# Side-chain substitutions in a minibinder against a bacterial YceI-like protein

The target was a bacterial protein containing a lipid/polyisoprenoid-binding YceI-like domain. The site lay mainly on its β-strands, with neighboring loops at the edge.

Target sequence: MFKLNLFKSAALALACASLAMTTLPAQAGVVKGHAGTTFTLTPVTFDTSGNPTKFTHTVDGVVRVFEIGNCTFHADVIVLPPKPNTADPWLLAGTFRITSANGATILNADAVGTATPDPANPALFLNFHYDVKFTGGTGAMTNARGTADVDGFAMFTDVATGKGNATWLLQGNVATRNHRHND

Starting design, a 63-residue minibinder: MADLKRFIKFMISFLKSDPDIDEFTQTITFGGQEYRLRAWYSRDEGRYYAEVRTEDGEELYAA

Predicted structure:
């Protein structure tokens, strides 16, 4: 079994490194996917007028990740709505978990973001963005690090219950470390 | 129906931004009804389509 050091291979010969790479697990790469999710916003705190000031926000669904396939997505997010009657963005902060179909690979992340009403239907539609920072994982994503963007569209189906659907894009880069023997 | 069409527009837009993915499917609930949405690229026709399926039937949209 050949031990390939990516930095040494890049310094010596690109053709040789290319052949060796076809037999080794991926160590870094582009992460991209398209997701379809459902969400629930639940108010947690209120101002003196009874307006919500913080929500918990749970997200569940599928993200199809390039070269991995359909993964289960889960997020737990704290949401701070804007003050009533303002055009300020919603503030979002939470954690993401992406799990492969067989459960062997998990990719974890922290995320912070914003959402703004979509002018086509400001009462029901939000455009959102997250800055995503990968915090580790399991399997092929062990010790994963990197960053990504999430950009998406959310549509409330029932504002009174805080339920809705979203469709969104994940794009970024992840680096991992293979657990190899020191032989 | 205008609301659903805007959701589908975003699905297609995100599909277009990733040339390695030819198709995406998503089930949503809207207005008390379940919709199965499918968006795809037809290589034979060189264009994007979406299908909306409910228990009552299906509709096809071209992008």
């Amino acid at each position: 079994m050949f031990k390939l050091n990516l930095f040494k291979s890049a310094a010596l010969a690109l053709a040789c490194a290319s052949l060796a790479m076809t037999t080794l697990p991926a160590q870094a790469g582009v992460v991209k996917g398209h997701a379809g999710t459902t969400f629930t916003l639940t108010p947690v705190t209120f101002d003196t007028s009874g307006n919500p000031t913080k929500f918990t926000h749970t997200v569940d669904g599928v993200v199809r990740v390039f070269e991995i396939g359909n993964c289960t997505f889960h997020a737990d997010v704290i949401v701070l709505p804007p003050k009533p009657n303002t055009a300020d963005p919603w503030l979002l902060a939470g954690t993401f978990r992406i799990t492969s179909a067989n459960g062997a690979t998990i990719l974890n992340a922290d995320a912070v973001g914003t959402a703004t009403p979509d002018p086509a239907n400001p009462a029901l539609f939000l455009n959102f963005h997250y800055d995503v920072k990968f915090t580790g994982g399991t399997g092929a994503m062990t010790n994963a690090r990197g960053t990504a963007d999430v950009d998406g569209f959310a549509m409330f189906t029932d504002v009174a219950t805080g339920k809705g659907n979203a469709t969104w894009l994940l794009q970024g880069n992840v680096a991992t470390r293979n657990h190899r023997h020191n032989d | 129906m205008a609301d659903l069409k805007r959701f589908i527009k975003f699905m297609i837009s995100f599909l277009k931004s990733d040339p390695d993915i030819d198709e995406f499917t998503q089930t949503i609930t809207f207005g008390g009804q379940e919709y199965r949405l499918r968006a795809w690229y037809s290589r034979d026709e060189g264009r994007y389509y979406a299908e909306v399926r409910t228990e009552d039937g299906e509709e096809l949209y071209a992008a």

The binder's first helix lay against target F153, T167 and L169, while its first strand ran past target G36 and N165. All structures and outcomes here are computational predictions, not measurements, and only experiments could confirm them. Each trial was made on the running best and compared with it, beginning with the starting design.

## Trial 1: D3L

In the binder's first helix, D3 hydrogen-bonded to target N121 and rested against F125. Replacing it with leucine was strongly disfavored by the calculation, and no reliable binding arrangement emerged. Leucine's side chain cannot accept a hydrogen bond, so losing the link to N121 was a plausible cause.

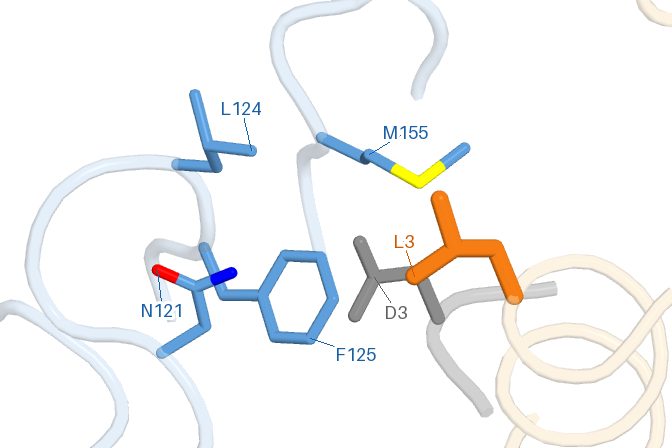
D3L near target N121, L124 and F125, with the old side chain in gray, the new one in orange and target residues in blue. In every panel, a dashed line is a polar contact in that particular model; the text counts only contacts that most of the models share.

## Trial 2: F14R and E23D

Helix residue F14 lay against target H34, D151, G152, T167, W168 and L169, while strand residue E23 made a backbone hydrogen bond to target R64. The calculation strongly disfavored F14R with E23D and could not place the binder with confidence. Burying arginine's charge may have been costly, although E23D could also have contributed.

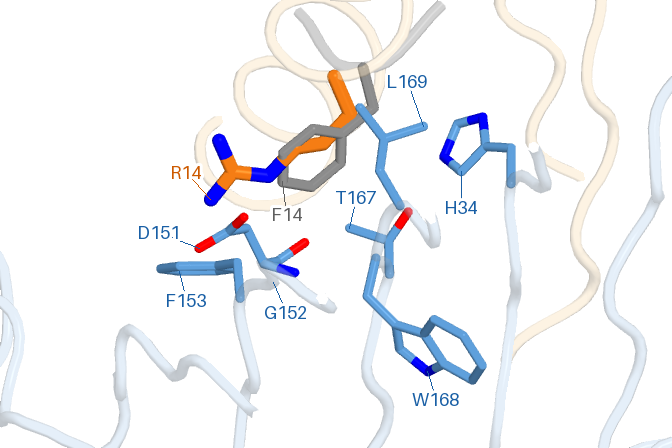
F14R beside target H34, D151, T167 and L169.

## Trial 3: D3I and R6I

Both helix positions became isoleucine. D3 had hydrogen-bonded to target N121, and R6 had formed a salt bridge with target D118 while touching A120, F125 and F153. This pair was heavily disfavored, leaving the complex uncertain. Losing the D3 carboxylate might have been enough, as in trial 1, so little could be concluded about position 6.

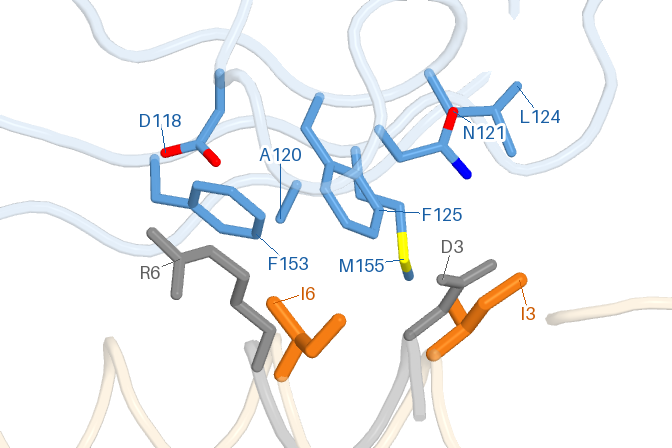
D3I and R6I near target D118, N121 and F125.

## Trial 4: Q26E and I28L

On the binder's first strand, Q26 touched target G36 and hydrogen-bonded to T167 and the A166 backbone, while I28 contacted target N165. Q26E with I28L was disfavored by a wide margin and gave no dependable model of binding. Glutamate keeps glutamine's length but trades a hydrogen-bond donor for a negative charge, and leucine suits strands less well than isoleucine. Either could have mattered.

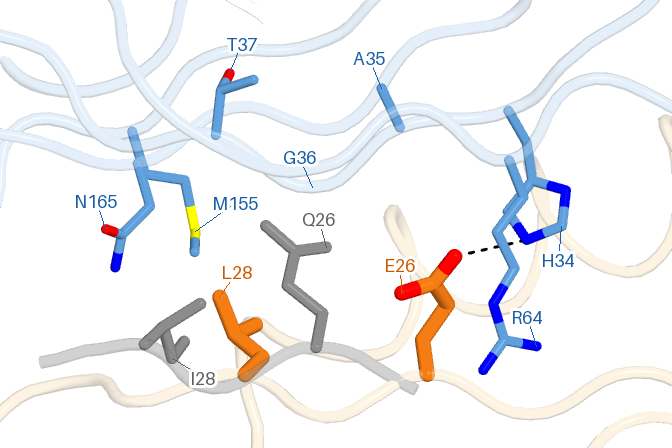
Q26E and I28L near target G36, T37 and N165.

## Trial 5: Q26N

This substitution shortened binder Q26, the hydrogen-bond partner of target A166 and T167, by one methylene. The calculation strongly disfavored it, and the binder's position became uncertain. Because the amide was retained, the result suggested that reach mattered: asparagine was probably too short to make the same bonds.

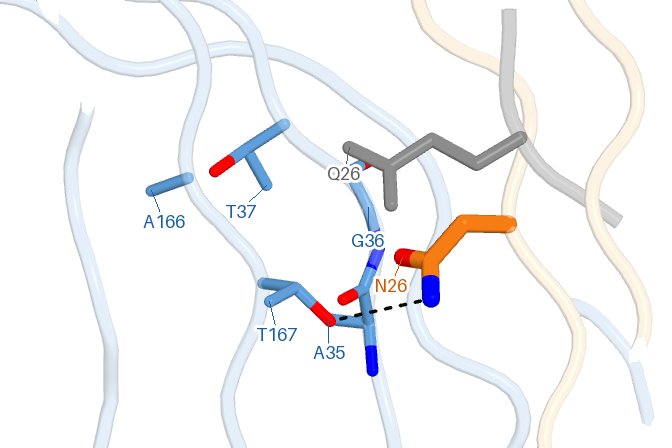
Q26N beside target G36, A166 and T167.

## Trial 6: F24L

Strand residue F24, which covered target H34, A35 and G36, became leucine. The change was plainly disfavored, with no trustworthy complex to inspect. Alanine and glycine leave a shallow surface, which a flat ring may have covered better than a smaller, branched side chain.

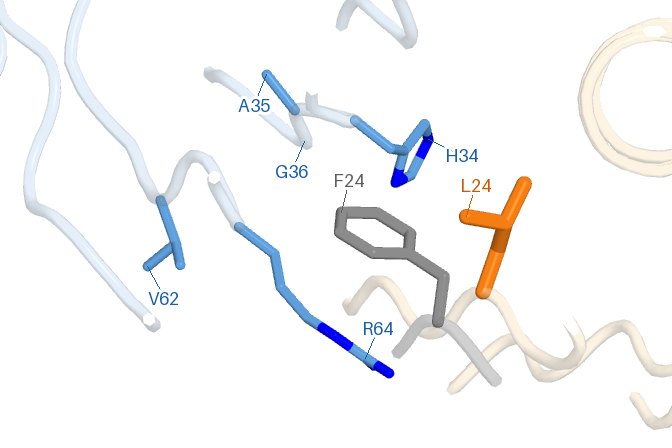
F24L next to target H34, A35 and G36.

## Trial 7: F14Y

Tyrosine added a hydroxyl to binder F14, whose ring sat among target H34, D151, G152 and T167 through L169. The calculation disfavored this variant and did not settle on a convincing placement. The hydroxyl may have lacked room or a partner, consistent with a preference for nonpolar side chains here.

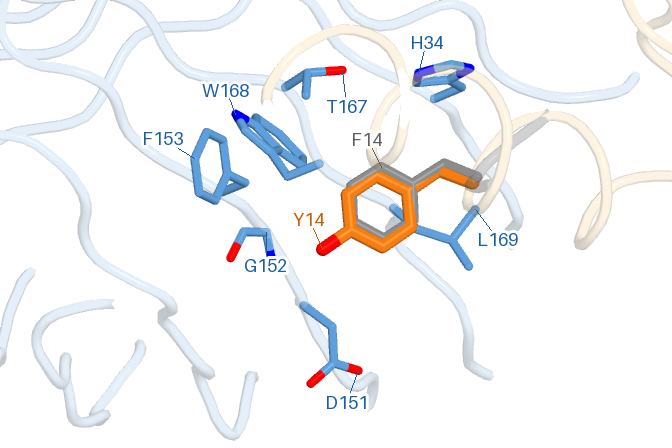
F14Y among target D151, G152, T167 and L169.

## Trial 8: F10M

Helix residue F10, which leaned on target F153, became methionine. The calculation was essentially indifferent, and the running best was retained. M10 still touched F153, although binder F14 lost contact with target H34. An aromatic ring therefore seemed dispensable at position 10, where a flexible chain could make a similar contact.

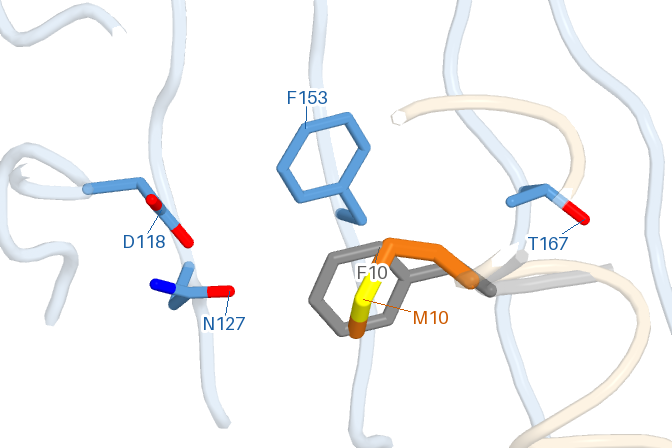
F10M near target D118, N127 and F153.

## Trial 9: F7D and F10L

Helix residue F7 contacted target F153, M155, N165, A166 and T167, and F10 shared the F153 contact. Changing them to aspartate and leucine was strongly disfavored, and binding could not be modelled reliably. Since position 10 had tolerated methionine, the likelier cause was a short, charged residue at the partly hydrophobic patch around position 7, though this was not isolated.

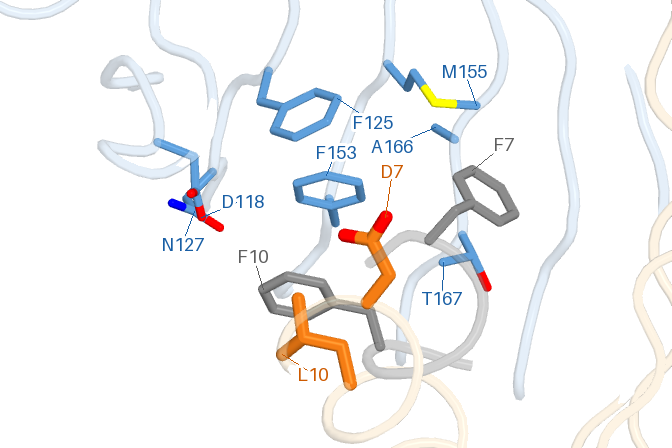
F7D and F10L laid onto the earlier design's pose, near target F153, M155 and T167.

## Trial 10: F7L and F14L

Leucine replaced two helix rings: F7, beside target F153 and M155, and F14, beside target T167 through L169. Together the substitutions were sharply disfavored by the calculation, with no well-defined complex. Shrinking both side chains may have left too little packing, but the trial could not apportion the loss between them.

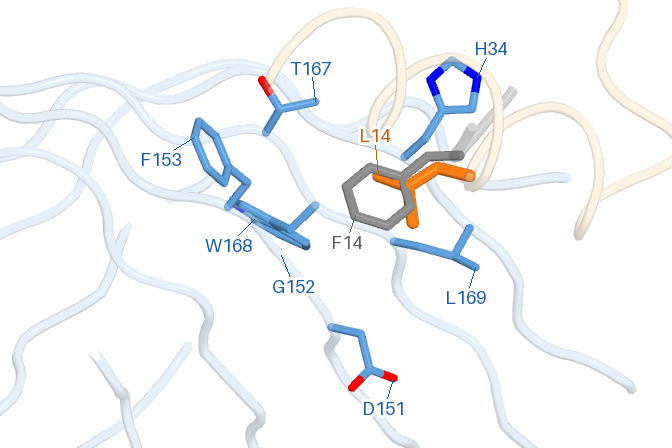
F14L near target F153, T167 and L169.

## Trial 11: R6N and L15W

In the helix, R6 paired with target D118, while L15 only grazed target H34. The calculation strongly disfavored R6N with L15W, leaving the binding mode unresolved. Asparagine removed the charge pair, and tryptophan's bulk might have disturbed the binder's own packing. The contacts did not establish which mattered.

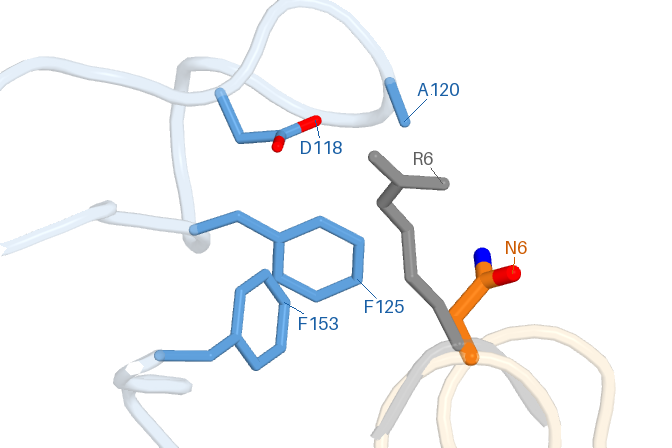
R6N near target D118, A120 and F125.

## Trial 12: D3Y and I28S

Tyrosine replaced helix residue D3, the partner of target N121, and serine replaced strand residue I28, which rested on target N165. This combination was also heavily disfavored and yielded no credible arrangement. The result fitted a need for aspartate at position 3, although serine also offered less packing surface than isoleucine.

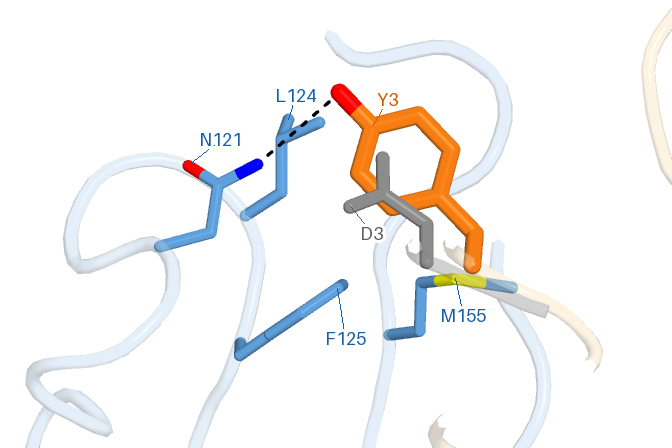
D3Y beside target N121, L124 and F125.

## Trial 13: F10K and D56K

Lysine replaced both F10, which touched target F153, and D56, a binder loop residue with no steady target contact. The pair was favored by the calculation and became the running best.

K10 kept the F153 contact, formed a salt bridge with target D118 and hydrogen-bonded to N127. Binder F14 lost its contact with target H34. Lysine probably suited this boundary because its hydrocarbon stem could lie on the ring while its charged tip reached polar partners. K56 remained away from the interface, but an indirect contribution could not be excluded.

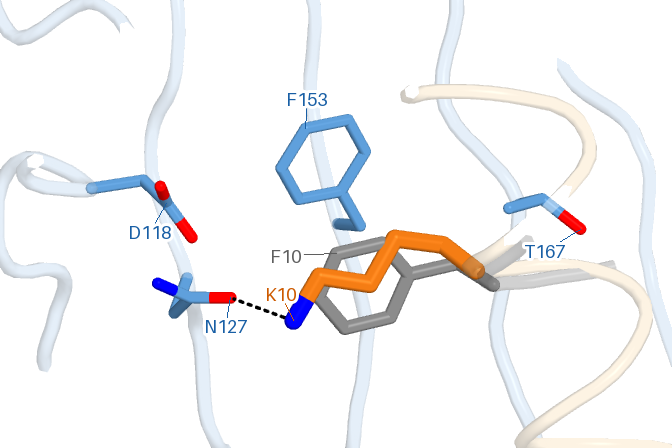
F10K with target D118, N127 and F153.

## Trial 14: L15F and I28Q

Binder L15 had only brushed target H34, and I28 lay against target N165. L15F with I28Q was strongly disfavored, and the binder had no dependable placement. Added bulk at position 15 or the loss of a β-branched strand residue could have been responsible. Neither position was varied alone.

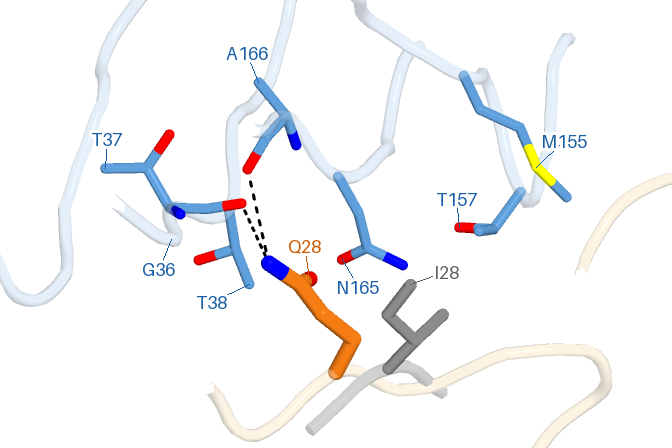
I28Q near target M155, T157 and N165.

## Trial 15: R6T and F14L

Threonine replaced R6, which had paired with target D118 and touched A120, F125 and F153. Leucine replaced F14, which contacted target D151, G152 and T167 through L169. The calculation favored the pair, and both were carried forward.

T6 touched only target F125, while L14 lay against F153, T167 and L169. Binder F7 and K10 gained contact with F125, and M11 with F153. Meanwhile, binder D3 lost F125, and F7 lost A166 and T167. The smaller side chains apparently let the helix resettle, with K10 perhaps making the R6 salt bridge unnecessary. Neither substitution could be credited alone. F14L had also appeared in trial 10, but without F7's ring or K10, so context probably mattered.

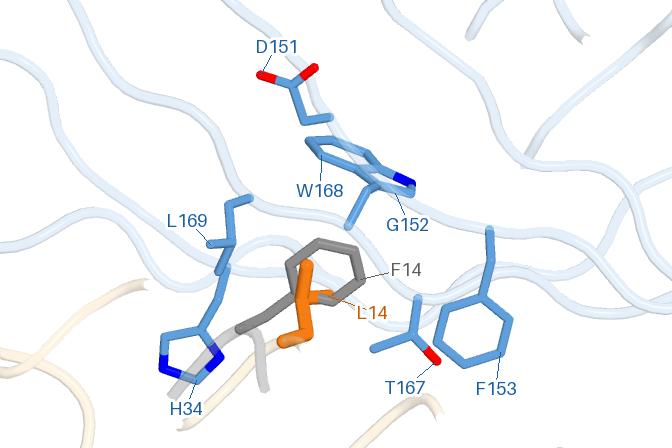
F14L against target F153, T167 and L169.

## Trial 16: F7Y

Binder F7, now touching target F125, F153, M155 and N165, became tyrosine. This single substitution was favored by the calculation and joined the running best.

Y7 kept those contacts and regained T167, hydrogen-bonding to it and to the backbone at A166 and T167. The ring probably preserved the hydrophobic packing while the hydroxyl found partners on the target strand. The same addition had been disfavored at position 14, suggesting that a hydroxyl's value depended on its surroundings.

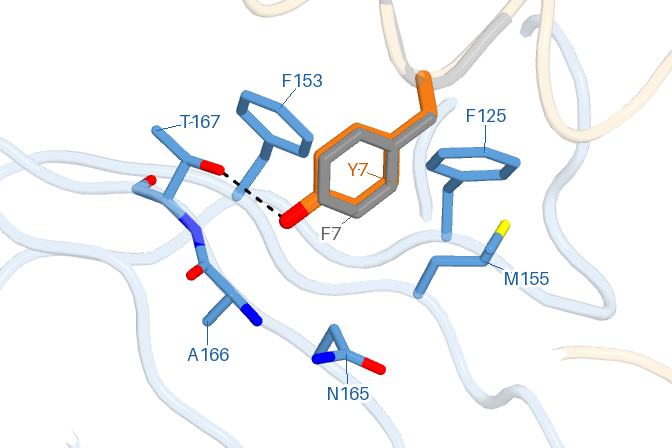
F7Y among target F125, F153, M155, A166 and T167.

## Trial 17: T25V and E55A

Neither binder strand residue T25 nor loop residue E55 made steady contact with the target. Substituting valine and alanine was neither favored nor disfavored to any clear degree, and the running best stayed. The new side chains also made no lasting target contact, which probably explained the neutral result.

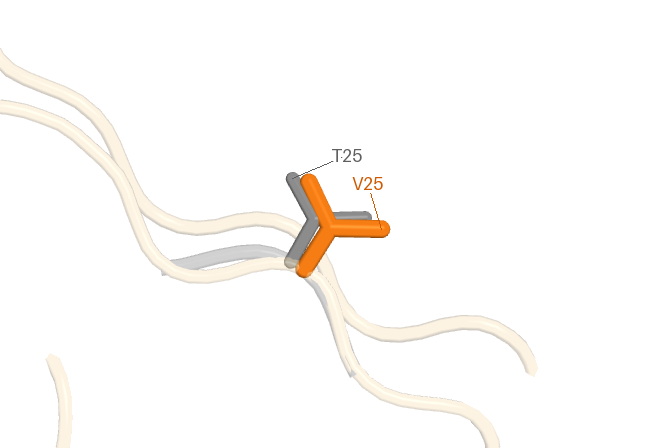
T25V, with no target residue close enough to be drawn.

## Trial 18: Y7E and K10R

Binder Y7 bridged the target's F153 patch and the A166–T167 backbone, while K10 engaged target D118, N127, F125 and F153. Y7E with K10R was strongly disfavored by the calculation, and no reliable complex remained. Arginine preserved the positive charge, so exchanging a ring for a carboxylate seemed the likelier cause, echoing trial 9. K10R was not tested separately.

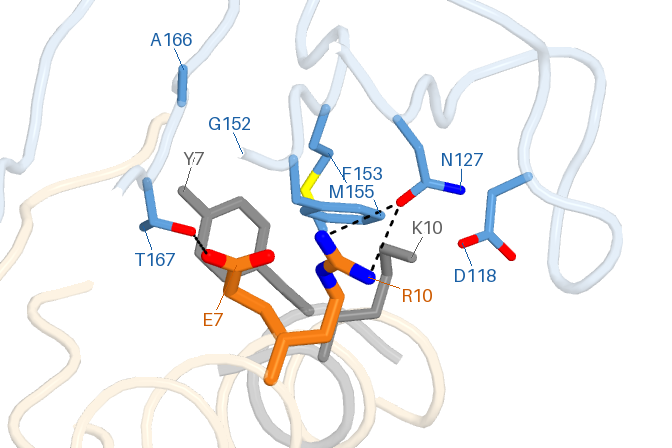
Y7E and K10R near target D118, N127, F153 and T167.

## The final design

The overall best came from trial 16 and carried R6T, F7Y, F10K, F14L and D56K. The calculation strongly favored it over the start and predicted its interface with confidence.

Final sequence: MADLKTYIKKMISLLKSDPDIDEFTQTITFGGQEYRLRAWYSRDEGRYYAEVRTEKGEELYAA

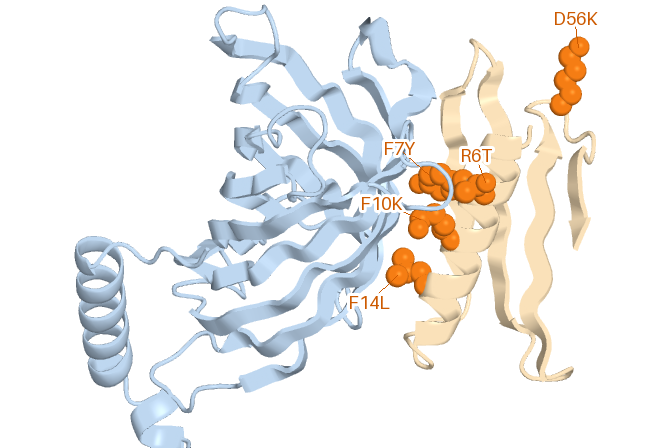
The whole final complex, with the target in pale blue, the binder in pale orange and side chains that differ from the start as orange spheres.

## What this target wants from a binder

The predictions favored a helix that covered target F125, F153, M155 and L169 and reached the polar groups around them. At binder position 7, that meant tyrosine, with a ring for packing and a hydroxyl for target A166 and T167. The favored design had lysine at position 10 for target D118 and N127, nonpolar M11 and L14 against F153, and, in that setting, a small threonine at position 6.

Single substitutions supported keeping binder D3 for its hydrogen bond to target N121, aromatic F24 near target H34, and the full reach of Q26 toward target A166 and T167. Binder I28, T29 and F30 extended the modelled interface over target N165, T157 and M155, while binder D18 and D20 formed salt bridges with target K32.

The predictions argued against a hydrophobic residue at position 3, leucine at 24, a shorter amide at 26 and tyrosine at 14. On weaker evidence from paired substitutions, they also discouraged acidic residues at 7, arginine at 14, added bulk at 15 and replacing I28.